# Minibinder design against an Acidobacteriota oxidoreductase molybdopterin-binding domain-containing protein

Target sequence: MKIFCKAILFLLPACLPAQMKHDATPASGMEAMHHAAPVASTSLTVTGLDGKTQTYSFEDLRSMAHLTVKVHNMHSNADETYAGVPVSELAKRAEPTLVTGDKAKIKPLMLALVFGGTDNYHVVLTMCDVDPSCHNGMVIIADQQDGKSIGTDGALKLIVTEDKKPQRWVRNLNSITLKAID

Starting binder: DEELVERLARALFRLARDNGYVVVPPYSPDGDGEPAPLPPPGTPARKDYVIRYFRHRIRRRLARL

Folding the sequences together gives this model.
Amino acid sequence: MKIFCKAILFLLPACLPAQMKHDATPASGMEAMHHAAPVASTSLTVTGLDGKTQTYSFEDLRSMAHLTVKVHNMHSNADETYAGVPVSELAKRAEPTLVTGDKAKIKPLMLALVFGGTDNYHVVLTMCDVDPSCHNGMVIIADQQDGKSIGTDGALKLIVTEDKKPQRWVRNLNSITLKAID
Amino acid sequence: DEELVERLARALFRLARDNGYVVVPPYSPDGDGEPAPLPPPGTPARKDYVIRYFRHRIRRRLARL
Repeated sequence: MKIFCKAILFLLPACLPAQMKHDATPASGMEAMHHAAPVASTSLTVTGLDGKTQTYSFEDLRSMAHLTVKVHNMHSNADETYAGVPVSELAKRAEPTLVTGDKAKIKPLMLALVFGGTDNYHVVLTMCDVDPSCHNGMVIIADQQDGKSIGTDGALKLIVTEDKKPQRWVRNLNSITLKAID
Repeated sequence: DEELVERLARALFRLARDNGYVVVPPYSPDGDGEPAPLPPPGTPARKDYVIRYFRHRIRRRLARL
């Protein structure tokens, strides 16, 4: 009776007992409690040194200037093309003092950037890793791969062009936190 | 200068270790080829490897200022 009590307008979704919207995934054992199931990222929260946050919707990011980068993935032995917003742009927005005077020169050296995904995987990069004036590679928040969306509408991925292996390419990226190091 | 580099590199290491943040250096400190396998977490070898990587990135930033 409850299976048939699905709304006339929502025949299929009402028949799926929260598989797509459930807090627990099919892998919801004890390991699943320690390792959150992958959920596509749809927004990005950037936290500056003062603890203030800016949340970018997928549409906000899509409207910003993009870089297109080509990387070779040694695990797949394939060239991959990504497009996305440079991390340096978001870092400058979150910490405008990065570009002023002697304080700006010192602050970039004393900064770490912490990138987090929806599965709680976190990676630390230095300011030098993300600043194109310091390092020859590029670091972007990709929203496209090979001309298509990365995941189900709105997945975001950290791409680090210097890397030969994708261990720092945070999947389903949803947070960037700037931290001062003293 | 080297005192500042060392202090900042160690601070970055503590930040990553204390919070469980992943650090994967993109190169081997001893060569220009493939990165050496990372030593196990919590070992002195892992700490030394990561701190050398951080020192290199901090020095590179200073040289470009």

All structures and binding outcomes here came from a structure prediction model, and none was measured.

## Round 1: L15I + R61D

The starting binder served as the reference, the best design so far. Its L15, in helix 1, packed on target K179, while R61, in helix 2, lay against target L109, C128 and C134 and formed a salt bridge with D131.

The variant was level by the score, so the reference stayed. In a shifted pose, I15 added target V124, while D61 lost the bridge and sat near the like-charged D129. Gains and losses may have cancelled.

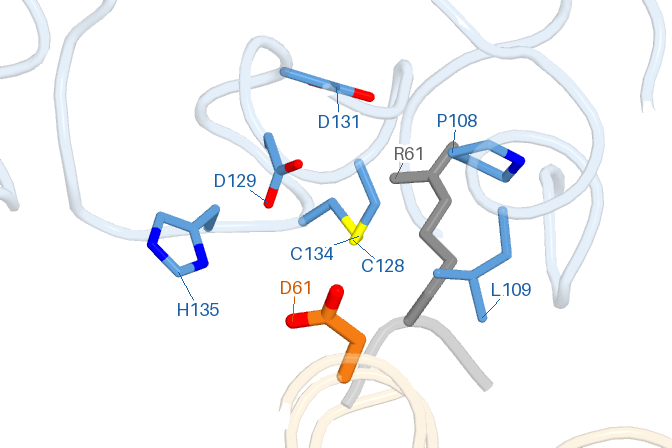
R61D near target L109, C128, D129 and D131, with the old side chain gray, the new one orange and target residues blue. Only one of the repeated predictions is pictured each time, with dashes for its possible hydrogen bonds; only those that persist from model to model count as bonds in the text.

## Round 2: R7N + L12Y

In binder helix 1, R7 only grazed target D182, and L12 packed on I181.

The score did not separate this variant from the reference, which was kept. The pose moved and N7 made no lasting contact. Y12 hydrogen-bonded to the target backbone at L109 and L111 and packed on A112, V124, T126 and I181, yet these extra contacts brought no net gain.

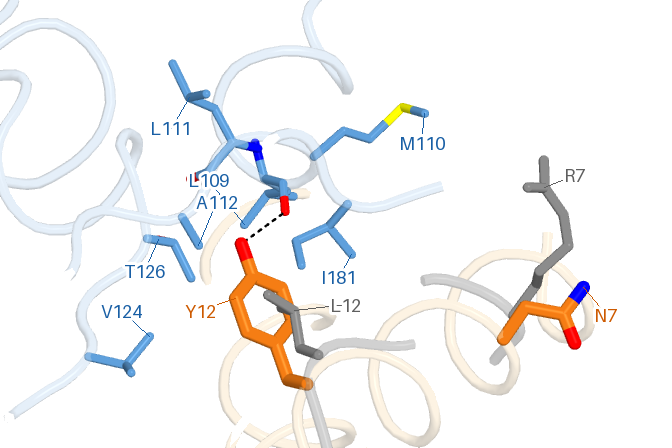
L12Y and R7N, with target L109, L111, A112, V124 and I181.

## Round 3: R57S + R61L

Both binder arginines, in helix 2, touched target C128. R57 formed salt bridges with D129 and E162, and R61 formed one with D131 while also packing on L109 and C134.

This pair was superior by the score and became the reference. The binder repositioned, with S57 hydrogen-bonding to target T126 and L61 nestling among P108, L109, M127, C128 and C134. Binder E34 gained a salt bridge to target K164. Close nonpolar packing probably suited this patch better than flexible charged side chains, though neither change was tested alone.

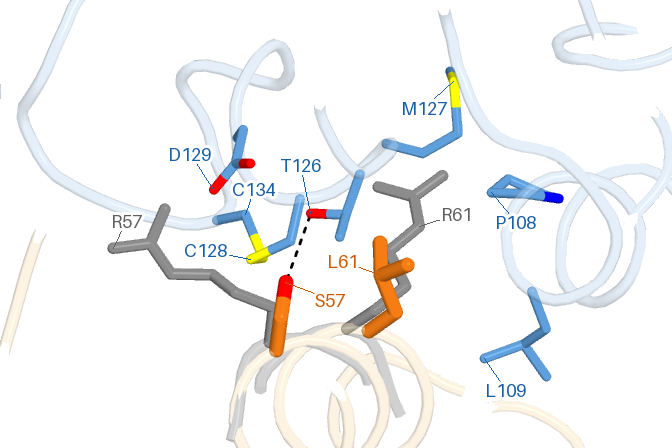
R61L and R57S, with target P108, L109, T126, M127, C128 and C134.

## Round 4: V22F + R64W

Binder loop residue V22 packed on target Y121 and V123, and its backbone hydrogen-bonded to those of H122 and V124. R64, in helix 2, touched C134 and formed a salt bridge with D131.

The result was inferior by the score and was dropped. In the altered pose, F22 barely reached target H122, W64 lay on H135 and N136, and binder Y21 lost V114 and H122. The larger ring at 22 may have disrupted the loop's pairing with the target strand.

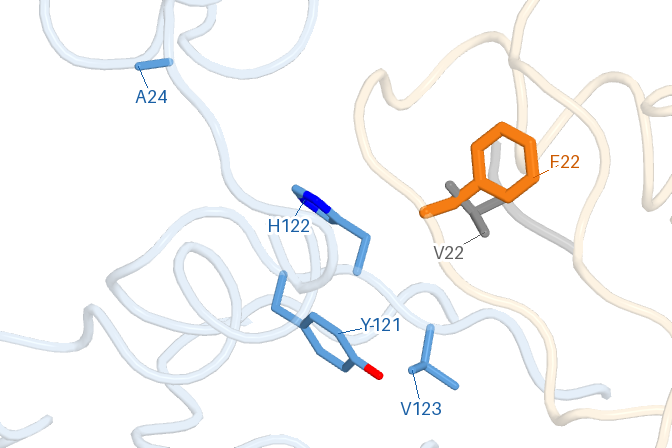
V22F beside target Y121, H122 and V123.

## Round 5: V23W + Y53T

V23, in the binder loop, rested on target V124. Y53, in helix 2, hydrogen-bonded to target D129.

By the score the variant was far inferior, and the reference stood. The pose shifted: W23 packed on target Y121 and took up a backbone bond with H122, while binder V22 lost its bond to V124. This suggested that the loop had slipped along the strand. T53, probably too short, made no stable contact.

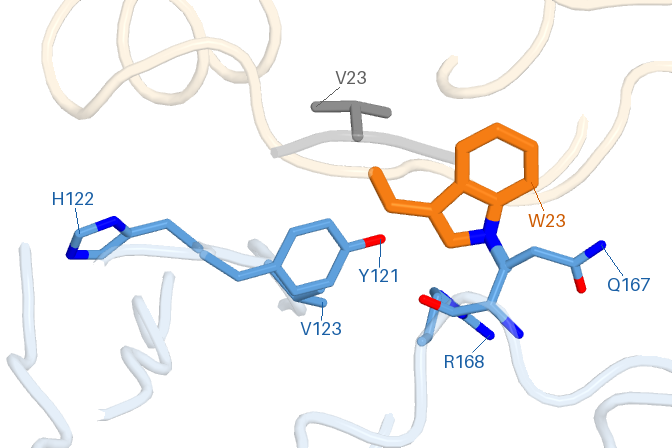
V23W near target Y121, H122 and V123, with the old binder laid onto the new pose.

## Round 6: L12W + S57V

Binder L12 packed on target I181, and S57 sat against target T126, sharing a hydrogen bond with it.

The pair proved far inferior by the score and was discarded. No reliable pose emerged, so contacts could not explain the result. Valine lacks serine's hydroxyl, and tryptophan may have been too large even for a site that had accepted tyrosine.

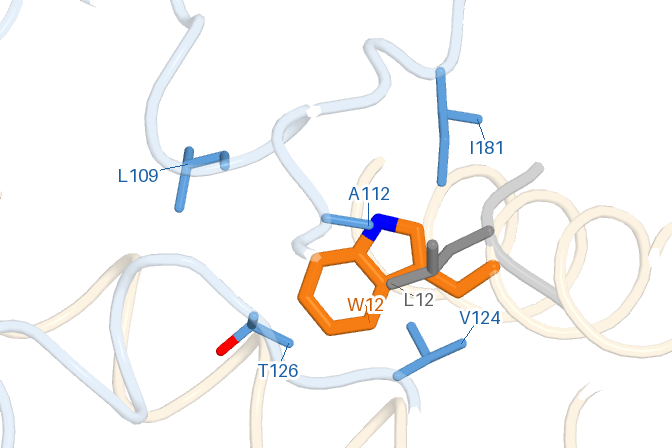
L12W with target L109, A112, V124, T126 and I181.

## Round 7: L8F + L15K

In binder helix 1, L8 lay on target L109 and M110, and L15 on K179.

The reference was retained, as the variant was far inferior by the score. F8 kept the same partners, K15 touched target I181 and hydrogen-bonded to the A180 backbone, and binder E34 lost its bridge to K164. Placing lysine near target K179 may have been unfavorable, but the contacts hardly accounted for so large a drop.

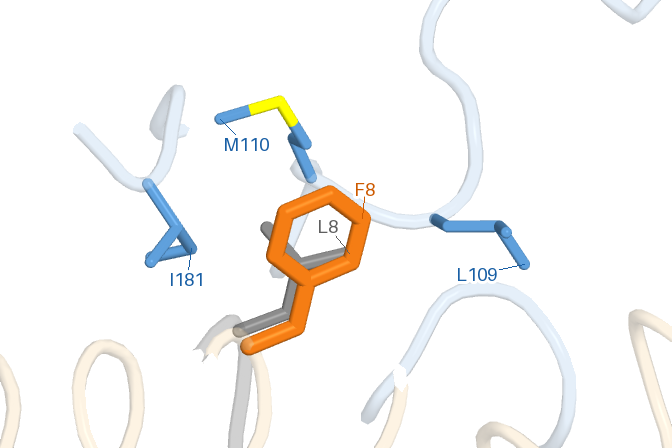
L8F with target L109, M110 and I181.

## Round 8: R60T + L61K

Binder R60 packed on target C128 and hydrogen-bonded to the C134 backbone. Its neighbor L61 filled the patch from P108 and L109 to M127, C128 and C134.

These changes were inferior by the score and were not kept. T60 had no persistent partner. K61 gained target H135 and a salt bridge with D129 but lost P108, M127 and C134, and binder V22 and V23 lost their hold on V124. The new bridge apparently could not repay those losses.

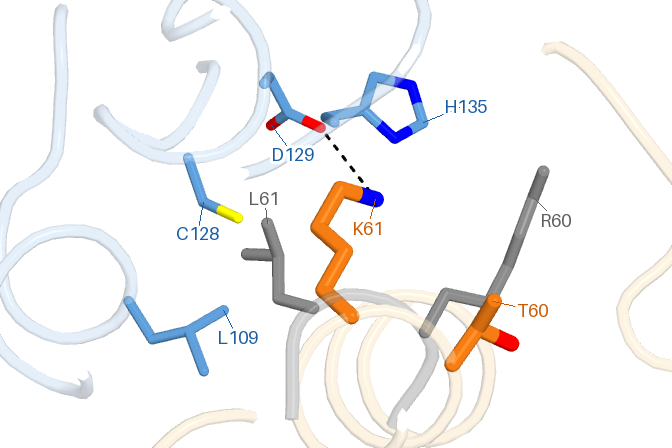
L61K and R60T near target L109, C128, D129 and H135, with the old binder laid onto the new pose.

## Round 9: Y21W + S57D

Y21, in the binder loop, covered target V114, H122 and V124. Binder S57 hydrogen-bonded to target T126.

The variant came out inferior by the score, leaving the reference in place. W21 kept the tyrosine's partners and added target K179, although binder V23 lost V124. D57 preserved the T126 bond but brought a negative charge close to target D129, a plausible cost.

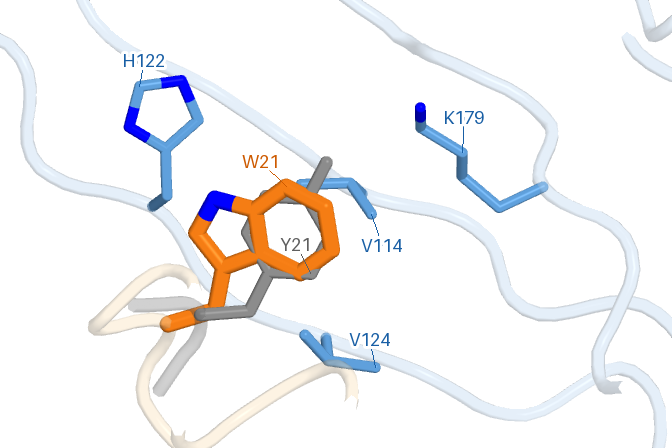
Y21W with target V114, H122, V124 and K179.

## Round 10: L15I + Y21Q

Binder L15 touched target K179, and the Y21 ring lay across target V114, H122 and V124.

Far inferior by the score, this combination was set aside. The binder moved, I15 added target V124, Q21 touched only Y121, and binder V22 lost its backbone bond to H122. Because L15I had been tolerated in round 1, albeit in a different background, losing the ring was the likelier cause.

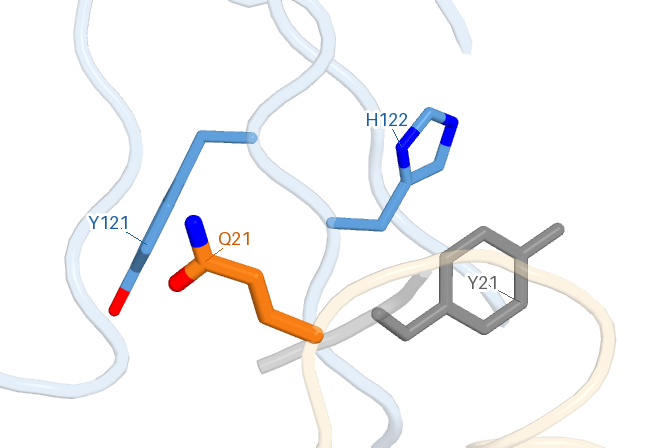
Y21Q near target Y121 and H122, with the old binder laid onto the new pose.

## Round 11: R60K + L62A

In binder helix 2, R60 touched target C128 and bonded to the C134 backbone, while L62 packed on target L109.

The variant was superior by the score and replaced the reference. K60 packed on C128 and C134 without the hydrogen bond, A62 still reached L109, and binder Y21 gained packing and a hydrogen bond with target K179. The smaller side chain at 62 may have let the binder settle better, but its effect was not isolated.

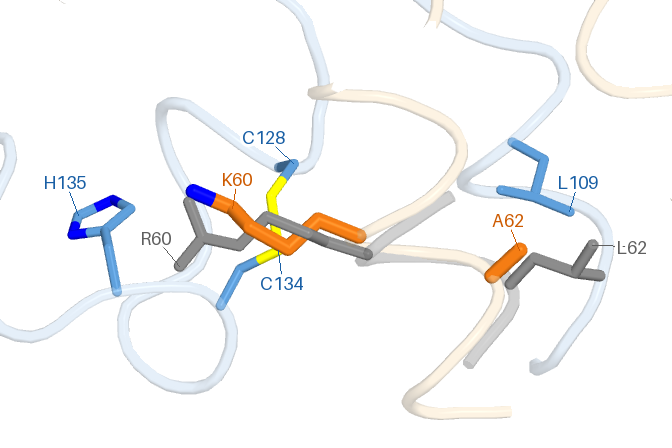
R60K and L62A with target L109, C128, C134 and H135.

## Round 12: S28D + K60R

S28, in the binder loop, had no regular contact with the target. Binder K60 lay on target C128 and C134.

The score rated this variant superior, and it became the reference. R60 recovered its bond to the C134 backbone, while D28 remained out of contact. Binder P35 gained target K164 and F54 gained V124, though A11 lost I181 and V22 lost V123. Either the restored bond or an indirect effect of D28 could have helped.

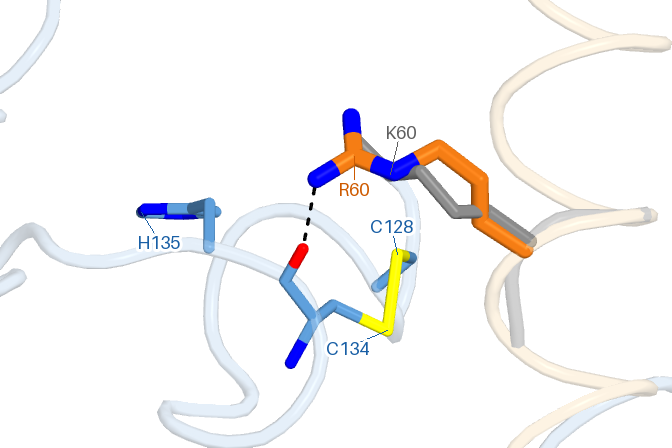
K60R with target C128, C134 and H135.

## Round 13: V22I + Y49R

Binder V22 packed on target Y121 and paired through its backbone with H122 and V124. Y49, in helix 2, did not consistently touch the target.

The outcome was inferior by the score, and neither change was carried forward. I22 kept the pairing and added packing on H122 and V123, while R49 found no partner. However, binder V23 and F54 lost target V124, and Y53 lost its hydrogen bond to R168. Either change might have unsettled those residues.

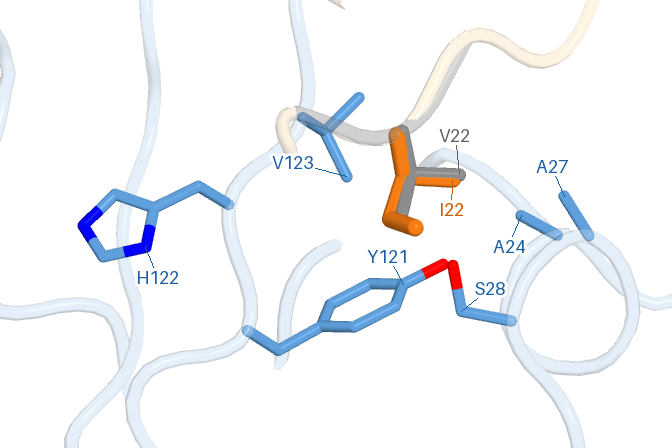
V22I with target Y121, H122 and V123, with the old binder laid onto the new pose.

## Round 14: Y21L + V23M

In the binder loop, Y21 packed on target V114, H122, V124 and K179, and V23 on V124.

By the score this pair was far inferior, so the reference held. The pose changed, both new side chains only brushed the target, and binder V22 lost its backbone bond to H122. Nonpolar character alone seemed insufficient here, and shape probably mattered too.

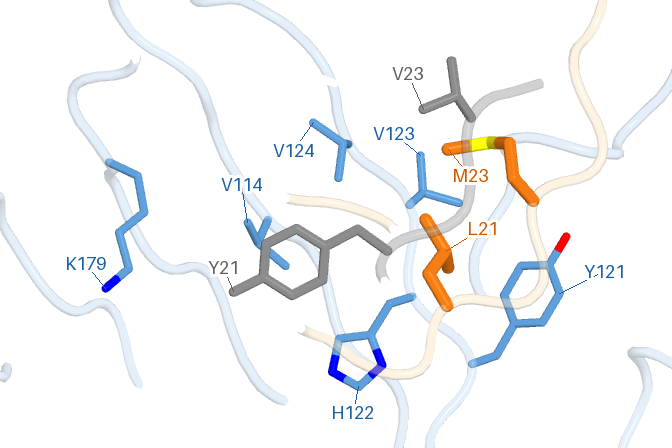
Y21L and V23M with target V114, Y121, H122, V124 and K179.

## Round 15: L12E + L15Y

Binder L12 sat against target A112, V124 and I181, while L15 made only glancing contact with K179, A180 and I181.

The variant was far inferior by the score and was not adopted. It yielded no dependable pose to interpret. Burying glutamate against a nonpolar surface would be expected to weaken binding, though Y15 may also have contributed.

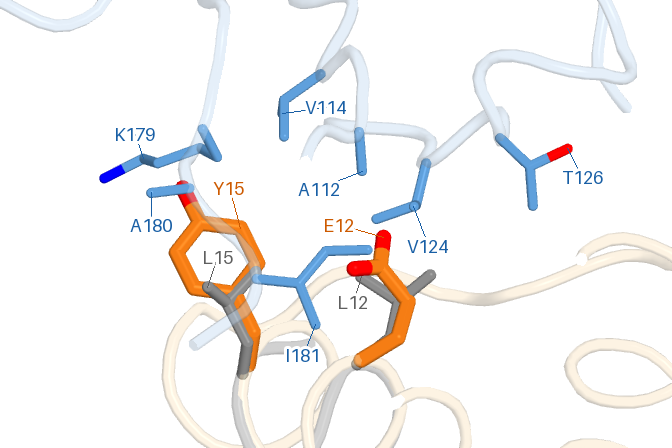
L12E and L15Y near target A112, V124, K179 and I181, with the variant laid onto the earlier design's pose.

## Round 16: L8F + L65H

Binder L8 packed on target L109, M110 and I181. The binder's last residue, L65, also touched L109.

The reference stayed, since the result was inferior by the score. H65 reached target T100, G101, A104 and L109, hydrogen-bonding to D131 and the G101 backbone. F8 traded L109 and I181 for K107, and binder L61 lost P108, A62 lost L109 and F54 lost V124. New contacts at the tip seemingly did not offset disturbed central packing.

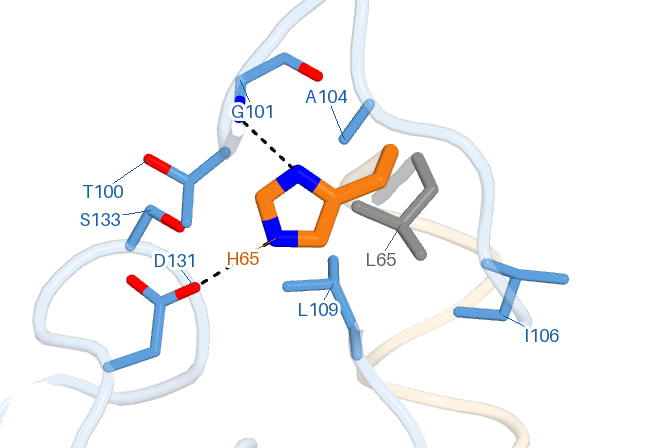
L65H with target T100, G101, A104, L109 and D131.

## Round 17: Y21E + R64F

Binder Y21 covered target V114, H122, V124 and K179. R64 packed on target S133 and C134 and hydrogen-bonded to the S133 backbone.

This variant was far inferior by the score and was dropped. In a displaced pose, E21 lost steady contact and F64 lay on D131 and S133 without the hydrogen bond. Binder V22 again lost its bond to H122, as it had whenever position 21 lacked a ring, suggesting that the ring anchored the loop.

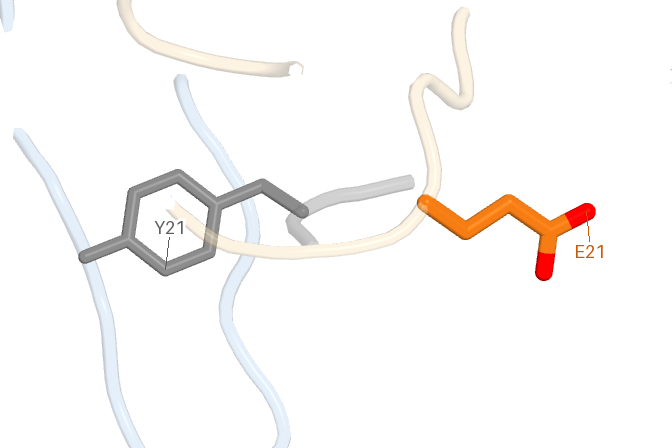
Y21E, with the old binder laid onto the new pose and no target residue close enough to be drawn.

## Final design

The best design came from round 12 and carried S28D + R57S + R61L + L62A. It was far superior to the start by the score, with a confidently predicted interface.

Final binder: DEELVERLARALFRLARDNGYVVVPPYDPDGDGEPAPLPPPGTPARKDYVIRYFRHSIRRLAARL

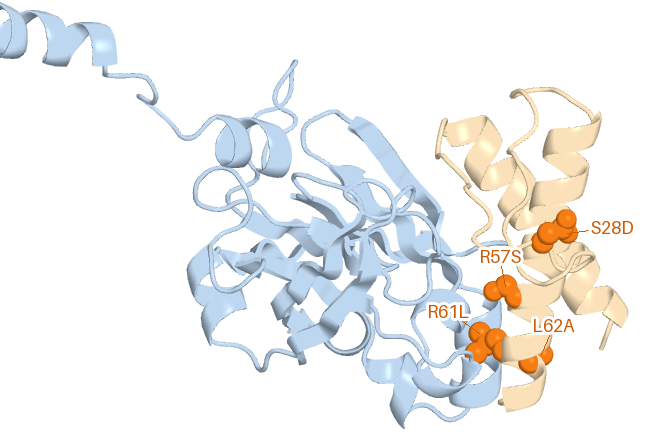
The final complex, with the target pale blue, the binder pale orange and side chains that differ from the start as orange spheres.

## What the target wants from a binder

The predictions favored a loop paired with the target strand at H122 to V124, with an aromatic residue at binder position 21, preferably tyrosine, and compact valines at 22 and 23. In helix 1, they favored leucines at 8 and 12 against target L109, M110, A112, V124 and I181, although tyrosine was tolerated at 12.

In helix 2, the preferred combination was a small hydroxyl side chain at 57 for target T126, leucine at 61 for the patch around P108, M127 and C128, and alanine at 62 beside L109. Binder Y53 supplied hydrogen bonds to target D129 and R168, R60 and R64 bonded to the target backbone at C134 and S133, and loop residue E34 paired with target K164.

The models disfavored variants that removed the ring at 21, enlarged 22 or 23, put phenylalanine at 8, put tryptophan or glutamate at 12, or made 64 aromatic. Acidic residues facing target D129 brought no gain. Since changes came in pairs, these single-position preferences remained inferences, but added contacts or salt bridges were no guarantee of better predicted binding, especially when loop pairing or central packing was lost.